Sixteen trials on a nanobody aimed at a DUF6894 domain-containing protein

The target is a DUF6894 domain-containing protein from Mycoplana dimorpha, and its sequence is: MPQYYFAITDNEGSQSPDDAFDLSDDNAAIQQARKTLAEMAVDGLPKDAAHPLAVRVYGPDRDLIAELRLDYSSEIYWSRCKNPPRNPTPGRSR
The binder is a nanobody, numbered sequentially along its chain, and its starting sequence is: EVQLVESGGGLVQPGGSLRLSCAASGRTFSKYNLAWFRQAPGQEREFVAGISSDGEGTLYADSVRGRFTNSRDNSKNTLYLQMNSLRAEDTAVYYCAASTVRALLRLAREKNLQYWGQGTLVTVSS

Predicted complex (target, then binder):
Amino acid sequence: MPQYYFAITDNEGSQSPDDAFDLSDDNAAIQQARKTLAEMAVDGLPKDAAHPLAVRVYGPDRDLIAELRLDYSSEIYWSRCKNPPRNPTPGRSR
Amino acid sequence: EVQLVESGGGLVQPGGSLRLSCAASGRTFSKYNLAWFRQAPGQEREFVAGISSDGEGTLYADSVRGRFTNSRDNSKNTLYLQMNSLRAEDTAVYYCAASTVRALLRLAREKNLQYWGQGTLVTVSS
């Protein structure tokens, strides 16, 4: 089976696993990266926009074949605030 | 919950082979991603191998790749580790572990394993 490698970026920083993963093809590797990213988000969203969650996928030749990122943004409308901020930043779609 | 019991450890010469088994009891075995870890004297516990719940994805520590093969038989609730071309540095207590995390990549981090066996000693004497 082809070997794949994964680098993870989370709130603790970037980590490169040294371990090789035996997966059937590039799509299987990308699906594992998708699962990993989703589970990282359950553990905790990015602290701020400068620190997205990411999984980078490297193929058998150690070349980068995919980078999956999860960017988080929010806009809070303080419904109990009598003086809301002027021109609040609109929330991002998606 | 699941209970895990390792077996098959022993003394073996360098270049030899050994097969470890991990028998599971309790909740449905087929739902867990599974891993092998090992701990040599004076060392931290380190990842050895992982396998997805359906057996279709595997991962191996670079130090064991090509020498070790993990497999599972969900009908017998058993995880296996076939260890070939053993070296003195493979001497350790070997643990099987189970996790509810779905991503195979996450099995390499000890914190993501919820259920652990008691371990079986493998000694490779040169």
The structures and the binding outcomes described here are all computed, not measured, and any of them could be wrong.

Trial 1 makes the swap R106→W in CDR3, the nanobody's long third binding loop. The starting design has no pose reliable enough to say what R106 touches. The swap is computed to be strongly favorable, and W106 becomes part of the parent. In the new model, W106 lies against the target's I8, T36, E39 and M40 and hydrogen-bonds to E39. A likely reason is that tryptophan offers a broad aromatic surface to I8 and M40 while keeping a polar group that can pair with E39.

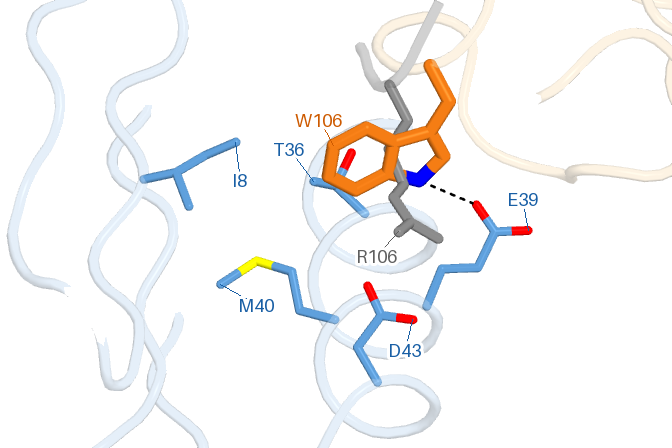
The R106→W swap, with the old side chain in gray, the new one in orange and target residues I8, T36, E39, M40 and D43 in blue. Here and below, any dashes link polar atoms that lie close in one sampled model; the text goes by what most predictions agree on, which may be fewer bonds.

Trial 2 turns to CDR2, the second binding loop, with L59→G. In the parent, L59 rests its side chain on the target's F21. The variant is a poorer predicted binder, so L59 stays. G59 makes only slight contact with A20 and F21. Elsewhere, the binder's D54 gains a salt bridge with K35 and R65 gains contact with Q3, while R102 loses its packing on K35 and W106 its packing on E39. Glycine has no side chain to cover F21, which probably contributes, though the shifts elsewhere make the cause hard to pin down.

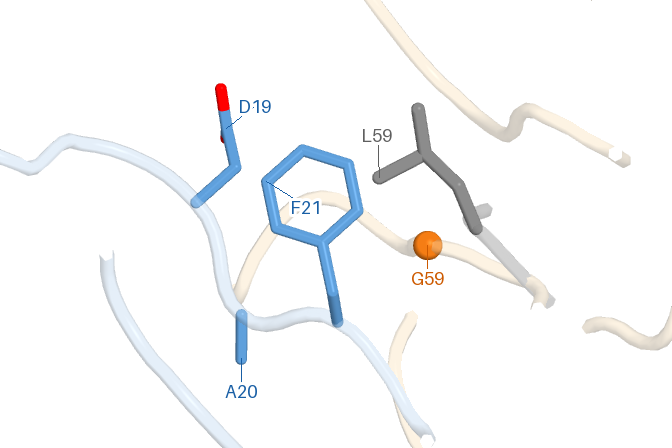
The L59→G swap beside target residues D19, A20 and F21.

Trial 3 returns to CDR3 with A103→W. The parent's A103 sits close against the target's K35 and T36, and its backbone hydrogen-bonds to E39. The modelled interface deteriorates sharply, and alanine is kept. The variant has no reliable pose, so there are no new contacts to compare. Size is the likely problem: a small residue in close contact leaves little room for a large one.

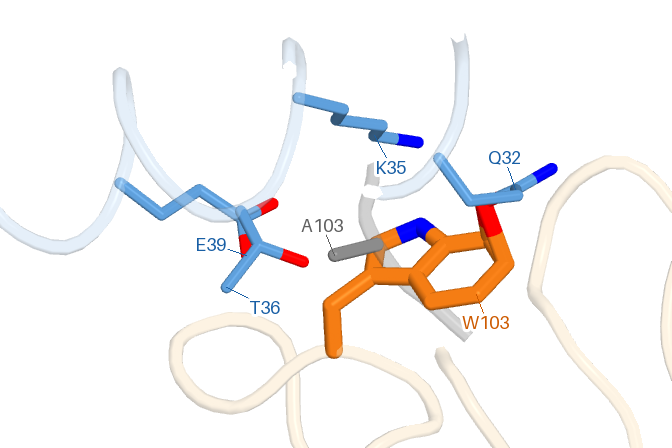
The A103→W swap beside target residues Q32, K35, T36 and E39.

Trial 4 tests G57→Y in CDR2. G57 lies at the edge of the interface, making light contact with the target's D22 and L23. The swap is computed to be highly unfavorable, and the parent is unchanged. Again the model gives no dependable placement for the variant. Tyrosine is far larger than glycine, so crowding is a reasonable guess, but the contacts cannot confirm it.

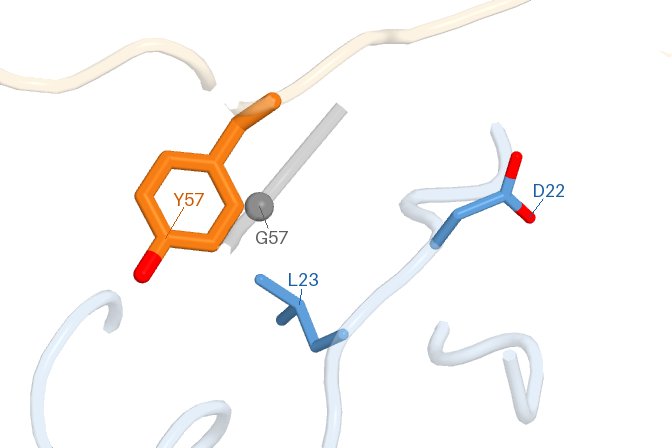
The G57→Y swap beside target residues D22 and L23.

Trial 5 makes a small change in CDR3, V101→I. V101 has only a light contact with the target's E39. Despite the modest edit, the variant is a much poorer predicted binder, and V101 remains. No trustworthy pose emerges for I101. Isoleucine adds a little greasy bulk and nothing that could pair with an acidic residue, but that alone hardly explains so large a drop.

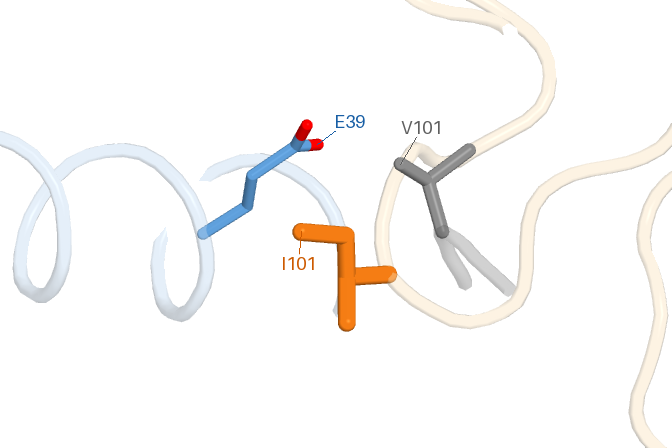
The V101→I swap beside target residue E39.

Trial 6 replaces a greasy CDR3 residue with an acidic one, L104→D. In the parent, the side chain of L104 covers the target's F21, while its backbone hydrogen-bonds to Q32. The modelled interface deteriorates greatly, so leucine stays. The variant's contacts cannot be read with any confidence. The likely reason is that aspartate puts a negative charge where leucine had offered an apolar surface to an aromatic ring.

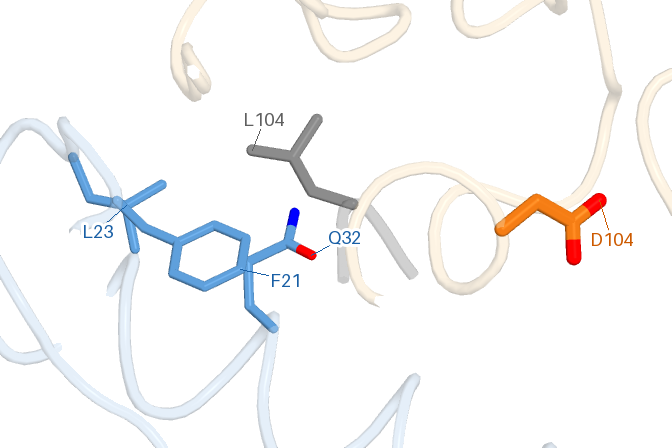
The L104→D swap, laid onto the parent's pose, with target residues F21, L23 and Q32.

Trial 7 trims a neighboring side chain with R102→G. R102 lies along the target's K35, and its backbone hydrogen-bonds to E39. The variant is a poorer predicted binder, though not drastically so, and R102 is retained. G102 keeps the backbone hydrogen bond to E39 but loses the contact with K35. The lost side-chain contact probably accounts for some of the decline. Since arginine and lysine are both positively charged, that contact is unlikely to owe anything to charge attraction.

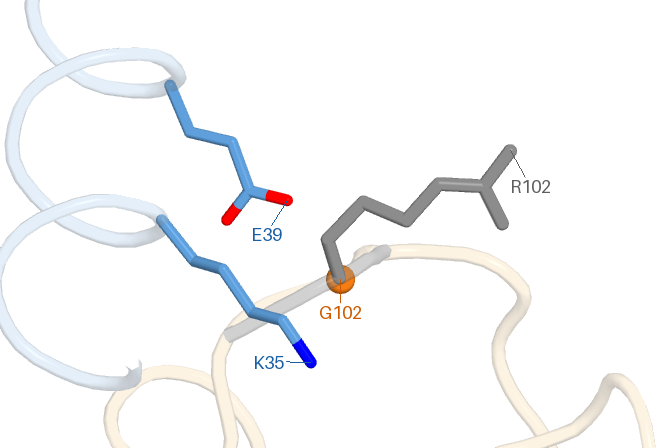
The R102→G swap beside target residues K35 and E39.

Trial 8 revisits position 106 with W106→L. W106 covers I8, T36, E39 and M40 on the target and hydrogen-bonds to E39. The swap is computed to be strongly unfavorable, and tryptophan stays. The model offers no reliable pose for L106. Leucine is greasy too, but it is smaller, has no aromatic ring and cannot form a side-chain hydrogen bond, so greasiness alone seems not to be enough here.

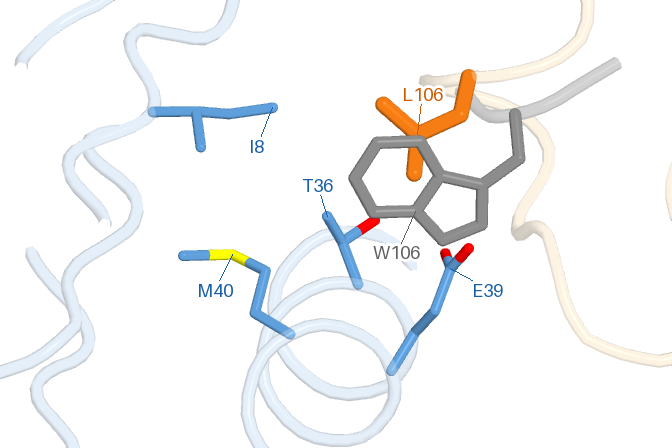
The W106→L swap beside target residues I8, T36, E39 and M40.

Trial 9 goes back to position 104 with the opposite charge, L104→K. The parent's leucine still covers F21, with its backbone hydrogen-bonded to Q32. The result is a far poorer predicted binder, and the parent stands. As with aspartate, the variant's pose is too uncertain to interpret. Since a positive charge fares badly as well as a negative one, the likely difficulty is charge itself beside the apolar F21.

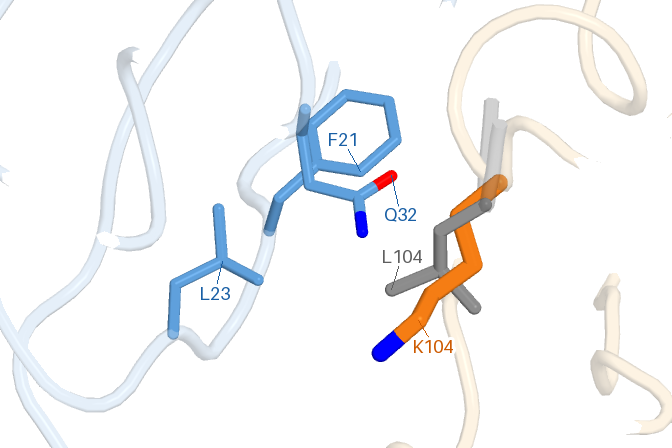
The L104→K swap beside target residues F21, L23 and Q32.

Trial 10 tries an aromatic residue at position 102, R102→Y. The arginine being replaced touches K35 and holds E39 through its backbone. The modelled interface becomes much worse, more so than with glycine, and R102 stays. No confident set of contacts exists for Y102. Losing arginine's charge cannot be the whole story, because glycine loses it too; the bulky ring may simply fit poorly.

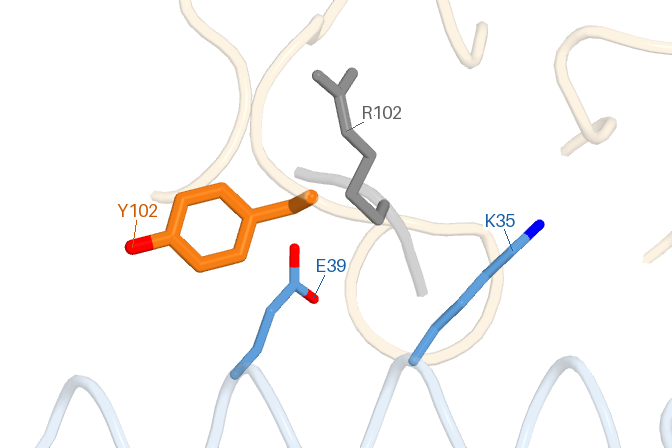
The R102→Y swap, laid onto the parent's pose, with target residues K35 and E39.

Trial 11 makes a third charged swap at position 104, L104→R. The starting contacts are the same: side chain on F21, backbone hydrogen bond to Q32. Once more the variant is computed to be highly unfavorable, and leucine is kept. Its placement is also unresolved. The result agrees with the aspartate and lysine trials: this spot beside F21 appears to favor an apolar side chain.

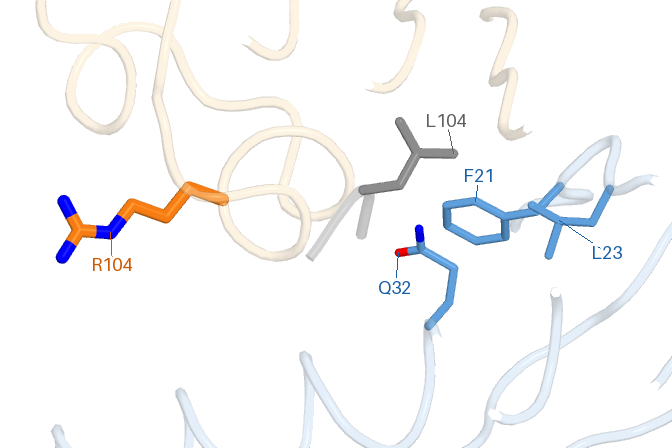
The L104→R swap, laid onto the parent's pose, with target residues F21, L23 and Q32.

Trial 12 moves one residue along CDR3 with L105→Y. L105 nestles among the target's F6, F21 and T36. The variant is a better predicted binder, and Y105 joins W106 in the parent. Y105 keeps all three contacts and adds one with I8. Its larger aromatic side chain probably covers more of this mostly apolar patch.

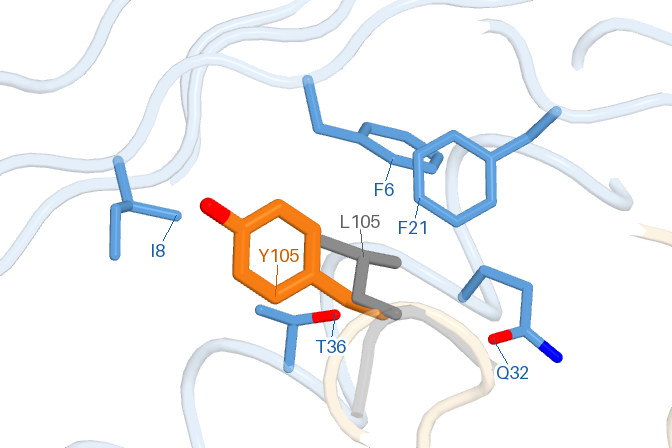
The L105→Y swap beside target residues F6, I8, F21, Q32 and T36.

Trial 13 tests the same position again with Y105→S. Y105 now touches F6, I8, F21 and T36. The modelled interface deteriorates severely, so tyrosine stays. S105 has no dependable pose. Serine keeps a hydroxyl group but lacks the ring, which suggests that the aromatic bulk matters most at this position.

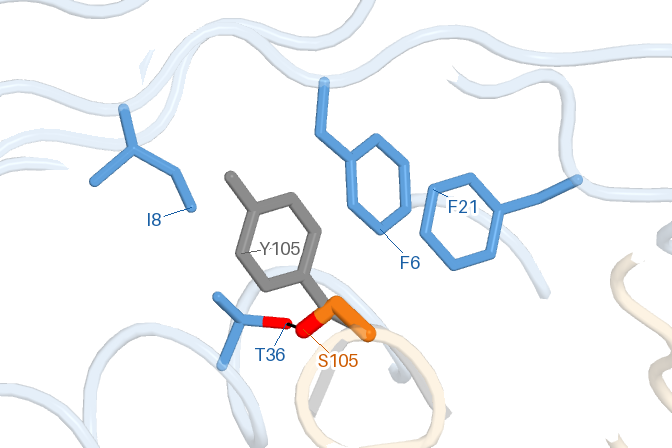
The Y105→S swap beside target residues F6, I8, F21 and T36.

Trial 14 returns to CDR2 with L59→Y. In the current parent, L59 contacts both D19 and F21 on the target. The swap is computed to be unfavorable, and L59 is kept. Yet Y59 still touches both residues and gains a hydrogen bond to D19, while W106 gains one to the backbone of T36. Nothing in these contacts explains the decline; a gain in visible contacts need not bring a better prediction.

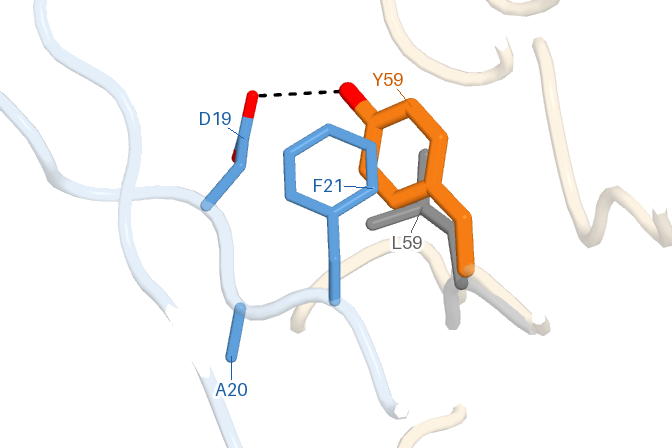
The L59→Y swap beside target residues D19, A20 and F21.

Trial 15 puts a smaller polar residue at the same position, L59→N. The leucine again starts against D19 and F21. This time the prediction is essentially unchanged, and the parent keeps its leucine. N59 holds on to F21 but loses D19. Meanwhile Y105 gains a hydrogen bond to Q15, and W106 gains one to the backbone of T36. These gains may offset the lost contact.

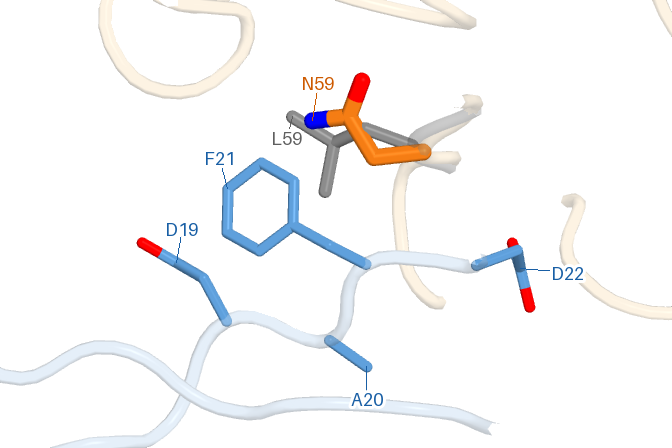
The L59→N swap beside target residues D19, A20, F21 and D22.

Trial 16 revisits position 101 with V101→R. V101 makes only light contact with E39. The variant is a far better predicted binder, and R101 is carried forward. Its side chain packs on E39, hydrogen-bonds to that residue's backbone and forms a salt bridge with D43. Some contacts disappear elsewhere: R65 with A20, R102 with K35, and Y105 with F21. The likely gain is a positive charge placed near two acidic residues, which neither valine nor isoleucine can supply.

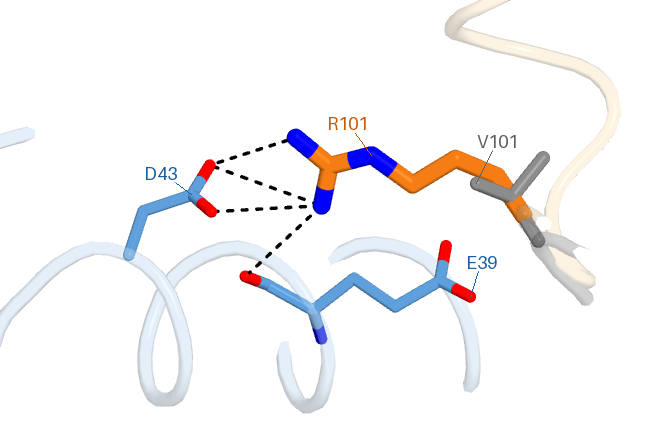
The V101→R swap beside target residues E39 and D43.

The best design overall is the one from trial 16, which carries R106→W, L105→Y and V101→R and is predicted to bind far better than the start: EVQLVESGGGLVQPGGSLRLSCAASGRTFSKYNLAWFRQAPGQEREFVAGISSDGEGTLYADSVRGRFTNSRDNSKNTLYLQMNSLRAEDTAVYYCAASTRRALYWLAREKNLQYWGQGTLVTVSS

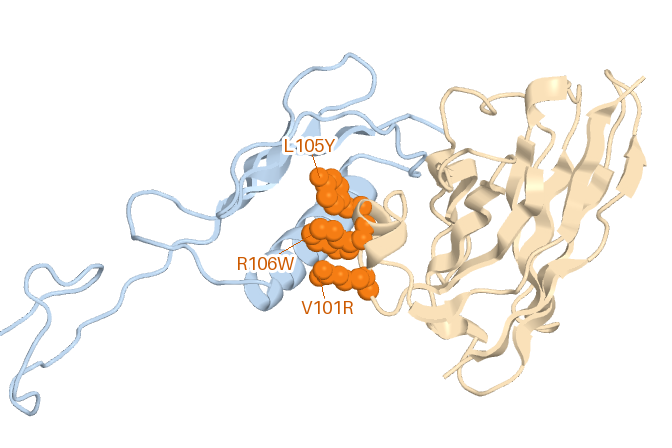
The whole final complex, with the target in pale blue, the binder in pale orange and the side chains that differ from the start as orange spheres.

Taken together, the predictions favor a binder whose CDR3 combines greasy, aromatic and positively charged side chains. Position 106 favors tryptophan, which in the final model touches E39 and M40; neither arginine nor leucine serves as well. Position 105 favors a large aromatic residue against F6, I8 and T36, with tyrosine ahead of leucine and serine far behind. Position 104 favors leucine against F21 and Q32, and all three charged replacements fare badly. Position 101 favors arginine, which can reach the acidic D43 and E39, whereas a slightly larger greasy residue does not help.

Other positions call for restraint. Position 103 appears to need a small residue, and 57 is best left as glycine, though each rests on a single bulky replacement. At 102, arginine is preferred to glycine and clearly to tyrosine, even though its contact with K35 is absent from the final model. At 59, leucine and asparagine are predicted to be about equal, while glycine and tyrosine are worse, so no simple rule emerges. In the final model, T58 and R65 also bond with D22, and R109 with Q15; these were never varied, so their importance is untested. The main things to avoid are charge beside F21, bulk where the loop sits close to K35 and T36, and the loss of aromatic surface at 105 and 106.